The starting design was an antibody Fv directed at a fungal glutaredoxin, with residues numbered sequentially along each chain.

Target: MFRPHMMLRSGLAGARRMLSTEMKSALDSAVSSAPVVLFMKGTPEQPQCGFSRNTIQILGYQGVDPKKFAAYNVLEDPELRNGIKEYSSWPTIPQLYINKEFIGGHDIVVSMSESGELADLLEKEDVLVEE

Starting design: VH: QVQLVQSGAEVKKPGSSVKVSCKASGYTISRGVVHWVRQAPGQGLEWIGYIITNFGFKEYNQKFKDKATITADESTNTAYMELSSLRSEDTAVYYCAREKRHLDYWGQGTLVTVSS VL: DIQMTQSPSTLSASVGDRVTITCSASSSVRNLHWYQQKPGKAPKLLIYTNDNLESGVPARFSGSGSGTEFTLTISSLQPDDFATYYCHQSNYTTSTFGQGTKVEVK

Here is the predicted structure of the unmutated complex.
């Protein structure tokens, strides 16, 4: 029995899961869900790798407003984990987005933090807790 | 006029616990890091740990991992440190301090005396 | 862990003396801070990020150094400067104080 919904899923899901229109739309929504978005292993409360832990620590130290922040745990969804790497053309987790723009992974965030560039960017984008 | 006001001095028996409060005013406690530092009589400053209140993230000096529990309540703009299984060597002044780039504001200190 | 060693542990000095306190780190430190503490009082920030004078701190205080070696200098010691001084570093994983340097009347 032919079902148009099932055939579409079967044909597209098997061959193009990471690049599907559905996956890209979901990632666009996730990246837009807050001014600051982090794709990480684990949660901000319980990071599951050292790079994710260090990245969330840096954001916290800078004073990022939790009301302007969203985190996505890629360990809960293998399609998300693979999809976000394809979406950004960046091979590692974590991945930081600010106002829909990909900023970088762990090493870039550390470098920007040490140089003061991260603090300047966060202030400019108005994503810090009000004093 | 950032200010950190700590709870009053405590006298405790060995084996008991104590919870020291640190109430912030003049800023929002989630805009910064709250550290806890102790100073035993006649001794230097010793870092206990910190909390990043806006994410609930904590770090401890390994010496204090099983001794201290750091928490915060953003609704009251207050950080807390609880010390468990108190012993006489835990007698010290305990400070909270705010860090944005450095420890720029300190509480007045809370003397915890552990004696029978 | 970064260990911070201050030298000397105790220093006897007279009013008007130039006082120099050093802080050595076991590995490179990005930002080093200096605090003054008087008996019964909380520490007070003097110098932040190696060489920046905190607002309201007298100009006779200065900091210098980078990497693993840092210095606090009091150009002309005043009666108010007899105190204990601490160097301090922190990062997002650890925080470390030097053991302190007591500056006392000669």
């Amino acid at each position: 029995m032919f079902r148009p919904h099932m055939m579409l899923r079967s044909g597209l899901a098997g061959a193009r899961r990471m690049l599907s229109t559905e996956m890209k739309s979901a990632l666009d929504s996730a990246v837009s869900s807050a001014p600051v978005v982090l794709f990480m292993k684990g949660t901000p409360e319980q990071p599951q790798c050292g790079f994710s832990r260090n990245t969330i620590q840096i954001l916290g130290y800078q004073g990022v407003d939790p009301k302007k922040f969203a985190a996505y745990n890629v360990l809960e969804d293998p399609e998300l984990r693979n999809g976000i790497k394809e979406y950004s053309s960046w091979p590692t987790i974590p991945q930081l987005y600010i106002n829909k723009e990909f900023i970088g992974g762990h090493d870039i965030v550390v470098s920007m933090s040490e140089s003061g560039e991260l603090a300047d960017l966060l202030e400019k984008e108005d994503v810090l807790v009000e004093e | 006029q950032v200010q950190l006001v700590q709870s009053g001095a405590e006298v405790k028996k060995p084996g008991s616990s104590v919870k020291v409060s640190c109430k912030a005013s003049g800023y929002t406690i989630s805009r910064g890091v709250v550290h806890w530092v102790r100073q035993a009589p006649g001794q230097g400053l010793e870092w206990i740990g910190y909390i990043i209140t806006n994410f609930g993230f904590k770090e401890y000096n390994q010496k204090f991992k099983d001794k201290a529990t750091i928490t915060a309540d953003e609704s009251t703009n207050t950080a807390y440190m609880e010390l468990s299984s108190l012993r006489s060597e835990d007698t010290a002044v305990y400070y909270c301090a705010r860090e944005k780039r450095h420890l720029d504001y300190w509480g007045q200190g809370t003397l915890v005396t552990v004696s029978s | 862990d970064i260990q911070m060693t201050q030298s000397p542990s105790t220093l006897s000095a007279s009013v008007g003396d130039r006082v120099t306190i050093t802080c050595s780190a076991s590995s490179s430190v990005r930002n080093l801070h200096w605090y003054q503490q008087k008996p019964g009082k909380a520490p007070k920030l003097l110098i932040y990020t190696n060489d920046n004078l905190e607002s309201g701190v007298p100009a006779r205080f200065s900091g210098s150094g980078s990497g693993t070696e840092f210095t606090l200098t009091i150009s002309s010691l005043q009666p108010d400067d007899f105190a204990t001084y601490y160097c301090h570093q922190s990062n997002y994983t650890t925080s470390t104080f030097g053991q302190g340097t007591k500056v006392e009347v000669k």

The Fv sat across the target helix bearing Q57, G60 and Y61. Heavy-chain V33, Y50, I52 and E99 and light-chain N91 and Y92 surrounded target Y61. Heavy-chain F55 and F57 lay against the same helix and nearby residues, and heavy-chain E59 paired with target R53. Heavy-chain R31 and K100 formed salt bridges with the target's C-terminal E131.

All structures and outcomes were computed, and none was measured experimentally. Each mutant was made from and compared with the best design so far, called the template.

## Mutant 1: heavy-chain V33W

Heavy-chain V33, in CDR-H1, rested against target Y61. Replacing it with tryptophan gave a poorer predicted binder. The indole touched target G60 and Y61, but heavy-chain I52 lost contact with Y61 and heavy-chain E99 lost its hydrogen bond to it. The added bulk probably disturbed the arrangement around this tyrosine.

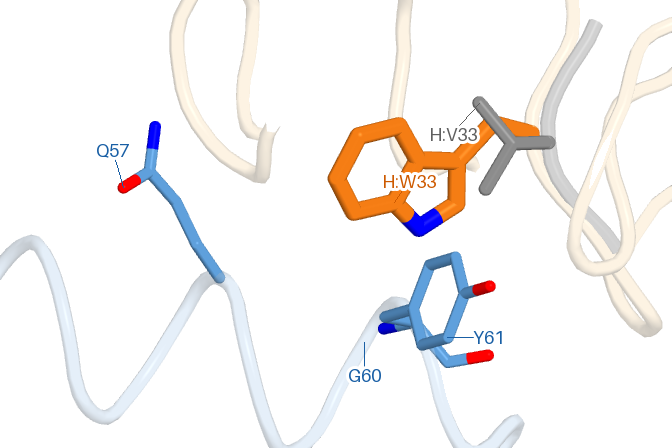
Heavy-chain V33W with target Q57, G60 and Y61, showing the old side chain in gray, the new one in orange and target residues in blue. In every panel, a dashed line is a polar contact in that particular model; the description keeps to bonds found in a majority of the models.

## Mutant 2: light-chain N91D

Light-chain N91, in CDR-L3, hydrogen-bonded to target Y61 through its backbone. With aspartate there, predicted affinity was essentially unchanged, and the template was kept. D91 made no persistent target contact, while heavy-chain F55 reached target P44. Either the backbone bond contributed little or its loss was offset.

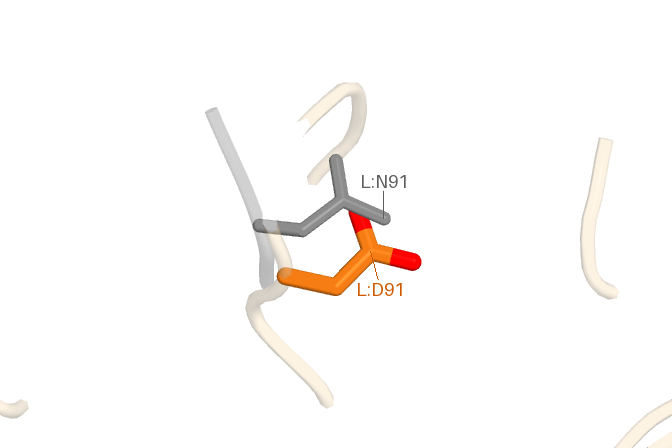
Light-chain N91D, with the old binder superimposed on the new pose and no target residue near enough to draw.

## Mutant 3: heavy-chain V33Y

Tyrosine replaced heavy-chain V33, the small side chain beside target Y61. The change was computed to be strongly unfavorable. The complex could not be modelled reliably, so no new contacts could be assigned. As with tryptophan, there may have been too little room for a ring.

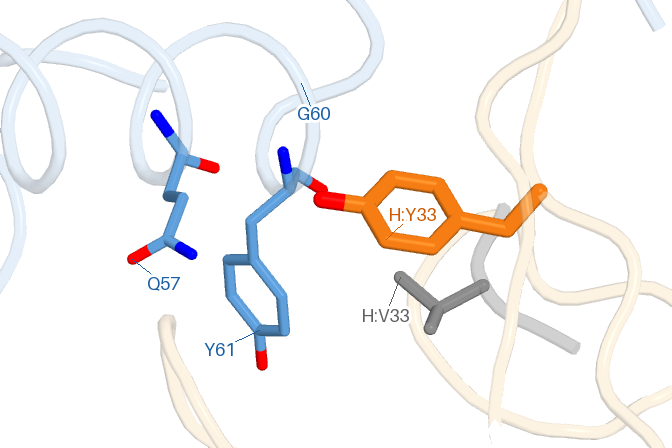
Heavy-chain V33Y with target Q57, G60 and Y61.

## Mutant 4: heavy-chain Y50V

Heavy-chain Y50, in CDR-H2, hydrogen-bonded to target Q57 and leaned on target Y61. Shortening it to valine was computed to be about neutral, and tyrosine was retained. V50 had no lasting contact with the target. The tyrosine seemed dispensable, perhaps because other binder residues also held Q57 and Y61.

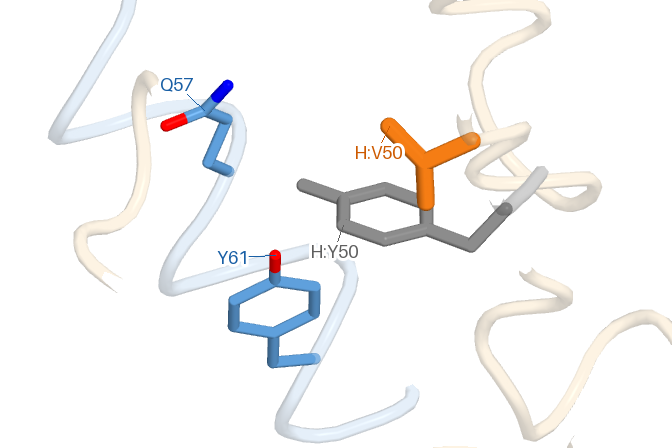
Heavy-chain Y50V with target Q57 and Y61.

## Mutant 5: heavy-chain V33E

Glutamate took the place of heavy-chain V33 against target Y61. Predicted affinity decreased. E33 still touched Y61, and new hydrogen bonds formed to the target backbone at G60 and Y61, but heavy-chain E99 no longer engaged Y61. Repulsion between the glutamates, or the cost of burying a charge, may have outweighed the gains.

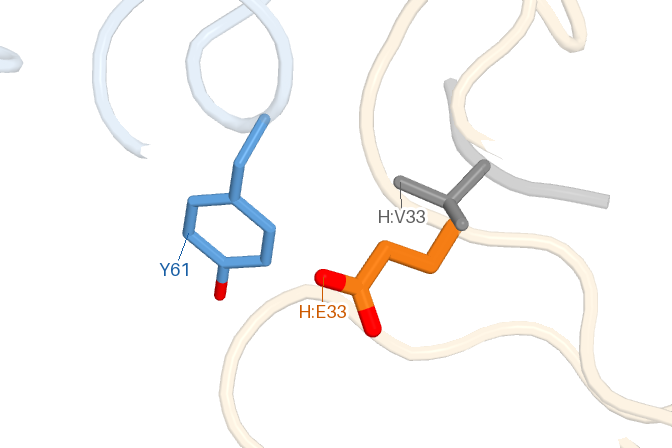
Heavy-chain V33E with target Y61.

## Mutant 6: light-chain R30L

Light-chain R30, in CDR-L1, only grazed target E114. The leucine mutant was a better predicted binder and became the template. L30 settled against E114. Although oppositely charged, the arginine had formed no steady salt bridge, so a shorter nonpolar side chain probably made better use of the glutamate's aliphatic portion.

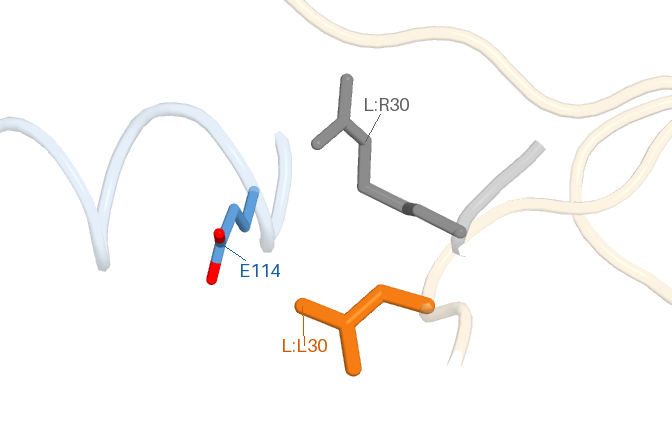
Light-chain R30L with target E114.

## Mutant 7: heavy-chain I52F

Heavy-chain I52, in CDR-H2, lay over target G60 and Y61. Changing it to phenylalanine lowered predicted affinity. F52 additionally reached target Q57, and heavy-chain R101 paired with target E123, but heavy-chain F55 lost contact with target V64 and P66. The larger ring may have displaced its neighbor from that nonpolar surface.

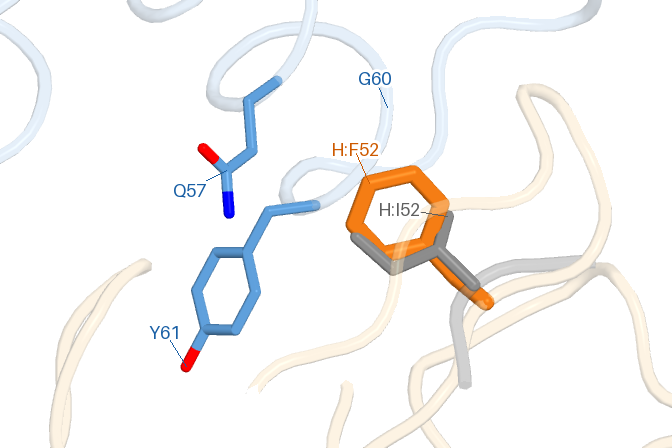
Heavy-chain I52F with target Q57, G60 and Y61.

## Mutant 8: heavy-chain T28N

Heavy-chain T28, in CDR-H1, touched target V129 and was changed to asparagine. Predicted affinity stayed about level, so the template stood. N28 merely brushed target V129, E130 and E131, suggesting that close packing between this position and the target's tail mattered little.

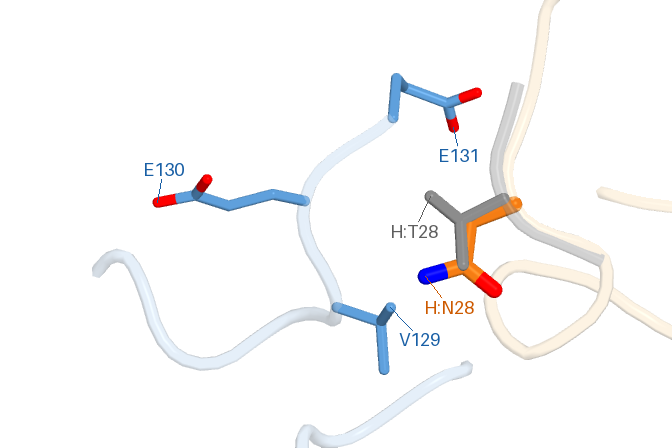
Heavy-chain T28N with target V129, E130 and E131.

## Mutant 9: light-chain Y92L

Light-chain Y92, in CDR-L3, covered target N54, Q57, I58 and Y61, hydrogen-bonding to N54 through its side chain and to Q57 through its backbone. Leucine here was computed to be unfavorable. It still touched N54, I58 and Y61 but lost the hydrogen bonds and the Q57 packing, and heavy-chain R101 lost a salt bridge to target D120. Leucine probably covered the helix less well than a flat ring.

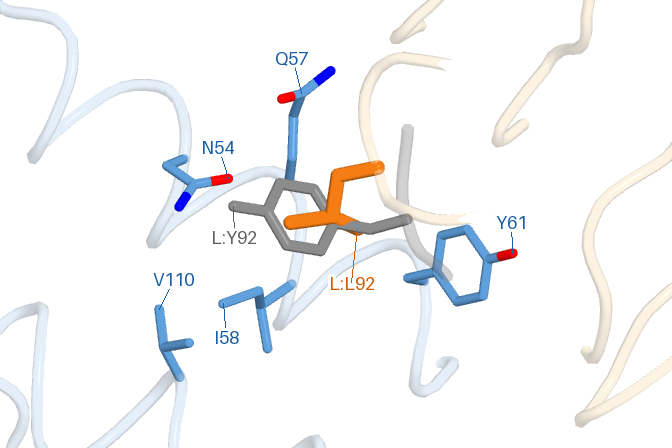
Light-chain Y92L with target N54, Q57, I58, Y61 and V110.

## Mutant 10: light-chain Y92F

Changing light-chain Y92 to phenylalanine removed the hydroxyl that bonded to target N54. Predicted affinity increased, and this mutant became the template. F92 kept the packing against target N54, Q57, I58 and Y61 and the backbone bond to Q57, while heavy-chain R101 gained a salt bridge to target E123. The ring appeared to be the useful part, and the hydroxyl's bond may not have repaid the cost of shedding water.

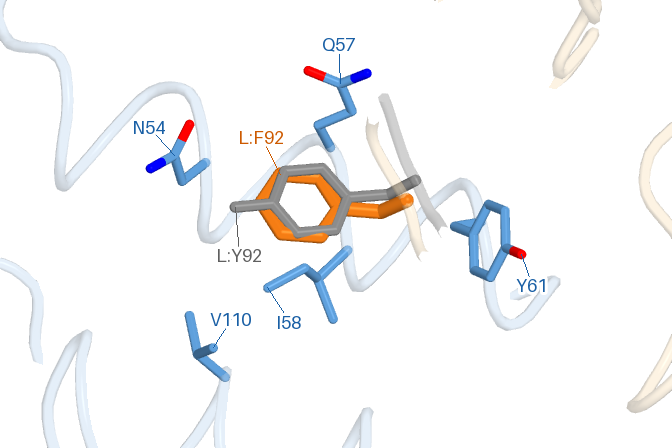
Light-chain Y92F with target N54, Q57, I58, Y61 and V110.

## Mutant 11: heavy-chain N54F

Heavy-chain N54, in CDR-H2, hydrogen-bonded to the backbone of target V64 and touched target P66. Phenylalanine there was computed to be favorable and was carried forward. Its ring nestled among target I56, L59, G60, V64, P66 and F69, while heavy-chain F55 left target G60 and picked up target P44 and E45. Burying this hydrophobic patch was probably worth more than the lost hydrogen bond.

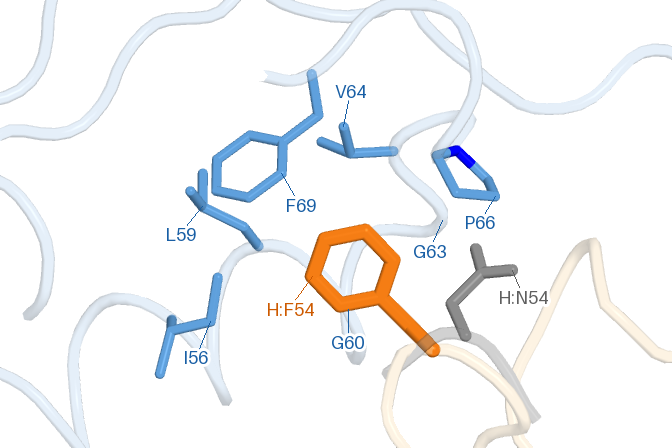
Heavy-chain N54F with target I56, L59, G60, G63, V64, P66 and F69.

## Mutant 12: heavy-chain F55L

Heavy-chain F55, in CDR-H2, now contacted target P44, E45, I56 and F69. Substituting leucine produced a much poorer predicted binder. L55 retained only P44 and I56, and heavy-chain F54 lost contact with target V64. The aromatic ring likely both spanned this surface and braced its neighbor.

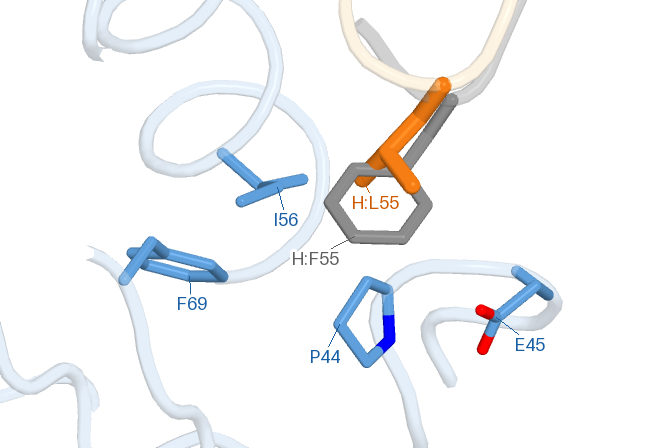
Heavy-chain F55L with target P44, E45, I56 and F69.

## Mutant 13: light-chain F92L

Light-chain F92, which lay on target N54, Q57, I58 and Y61, was changed to leucine. Predicted affinity decreased. L92 touched the same residues, but the backbone bonds from light-chain positions 92 and 91 to target Q57 and Y61, respectively, disappeared. Heavy-chain R101 also parted from target A119 and E123. A ring may have helped hold CDR-L3 in position, consistent with Y92L.

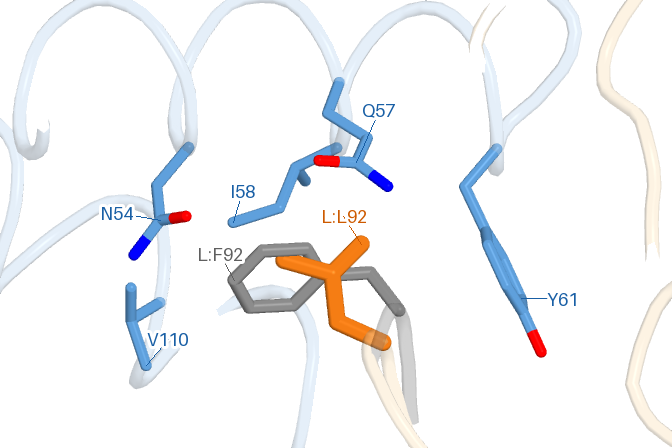
Light-chain F92L with target N54, Q57, I58, Y61 and V110.

## Mutant 14: heavy-chain I52F

Heavy-chain I52, still against target G60 and Y61, was changed to phenylalanine in a template that now carried heavy-chain F54 and light-chain F92. Predicted affinity decreased sharply. No trustworthy binding pose emerged, so contacts could not explain the result. Crowding was plausible in a loop already holding F54, F55 and F57.

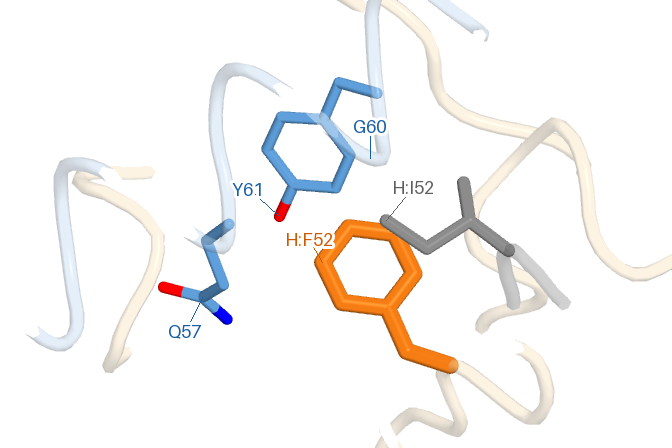
Heavy-chain I52F with target Q57, G60 and Y61.

## Mutant 15: heavy-chain V33Y

In the current template, heavy-chain V33 still adjoined target Y61 and was replaced with tyrosine. The mutant was a far poorer predicted binder. Its placement on the target was again uncertain, suggesting that the intervening changes had opened no room for a ring.

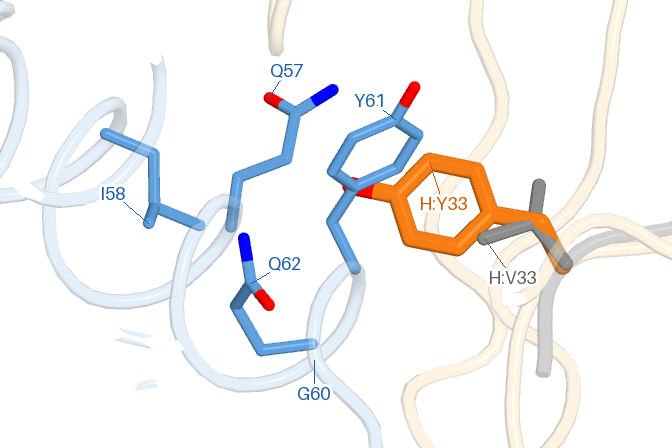
Heavy-chain V33Y, superimposed on the earlier design's pose, with target Q57, I58, G60, Y61 and Q62.

## Mutant 16: heavy-chain F57H

Heavy-chain F57, in CDR-H2, sat against target I56 and Q57. A change to histidine was computed to be highly unfavorable. H57 kept Q57 and hydrogen-bonded to the backbone of target P44 but lost I56, while heavy-chain R101 lost target A119 and E123. The new polar bond apparently could not replace hydrophobic coverage of I56.

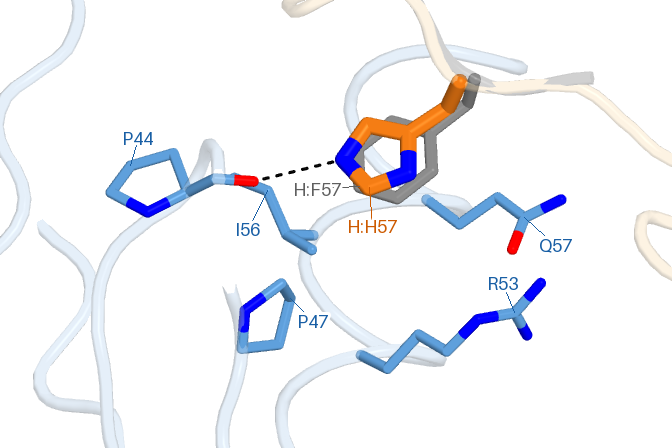
Heavy-chain F57H with target P44, P47, R53, I56 and Q57.

## Mutant 17: heavy-chain R101V

Heavy-chain R101, in CDR-H3, touched target A119 and formed salt bridges with target D120 and E123. With valine in its place, predicted affinity decreased greatly. V101 made no sustained target contact, presumably lacking both the reach and the charge to engage this acidic helix.

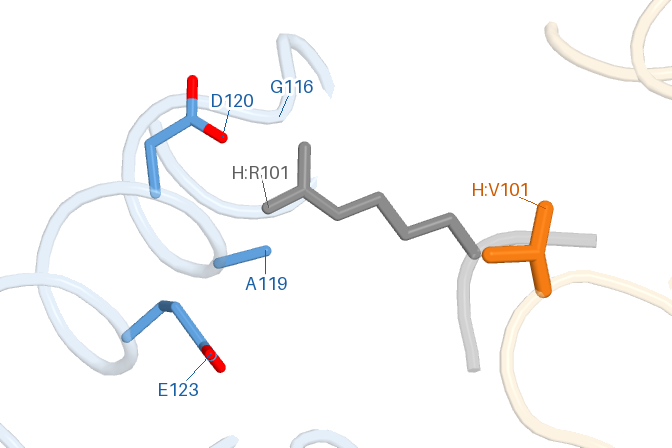
Heavy-chain R101V with target G116, A119, D120 and E123.

## The final design and the target's preferences

The best design combined light-chain R30L and Y92F with heavy-chain N54F. It was a far better predicted binder than the starting design, and its interface was modelled with confidence.

Final design: VH: QVQLVQSGAEVKKPGSSVKVSCKASGYTISRGVVHWVRQAPGQGLEWIGYIITFFGFKEYNQKFKDKATITADESTNTAYMELSSLRSEDTAVYYCAREKRHLDYWGQGTLVTVSS VL: DIQMTQSPSTLSASVGDRVTITCSASSSVLNLHWYQQKPGKAPKLLIYTNDNLESGVPARFSGSGSGTEFTLTISSLQPDDFATYYCHQSNFTTSTFGQGTKVEVK

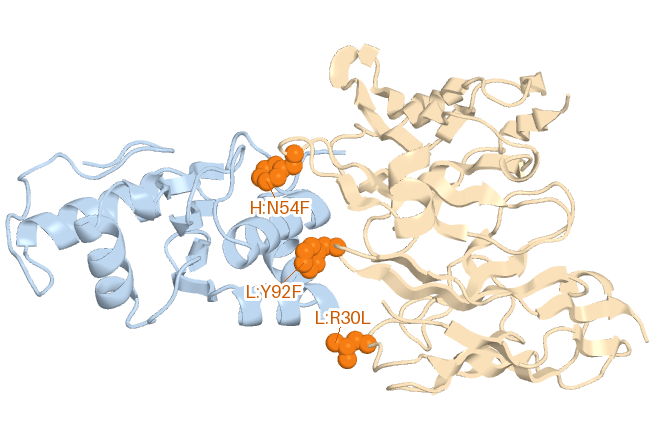
The whole final complex, with the target in pale blue, the binder in pale orange and side chains that differ from the start as orange spheres.

The predictions favored aromatic, nonpolar coverage of the target helix from R53 to Q62 and the surface beside it. Phenylalanine suited heavy-chain 54, 55 and 57 around target I56, and light-chain 92 over target I58 and Y61. Closer fits were implied at heavy-chain 33 and 52, where valine and isoleucine were preferred next to target Y61. Toward the edge, the predictions favored leucine at light-chain 30 against target E114 and a long, positive side chain at heavy-chain 101 facing target D120 and E123. Salt bridges to target R53 and E131 and the bond from heavy-chain E99 to target Y61 were present in the final model but were not probed directly.

The changes to avoid, by these predictions, were large rings or a negative charge at heavy-chain 33, a ring at heavy-chain 52, leucine at heavy-chain 55 or light-chain 92, histidine at heavy-chain 57, and a short neutral residue at heavy-chain 101. Heavy-chain 28 and 50 and light-chain 91 tolerated the changes tried, so not every modelled contact was needed for predicted affinity.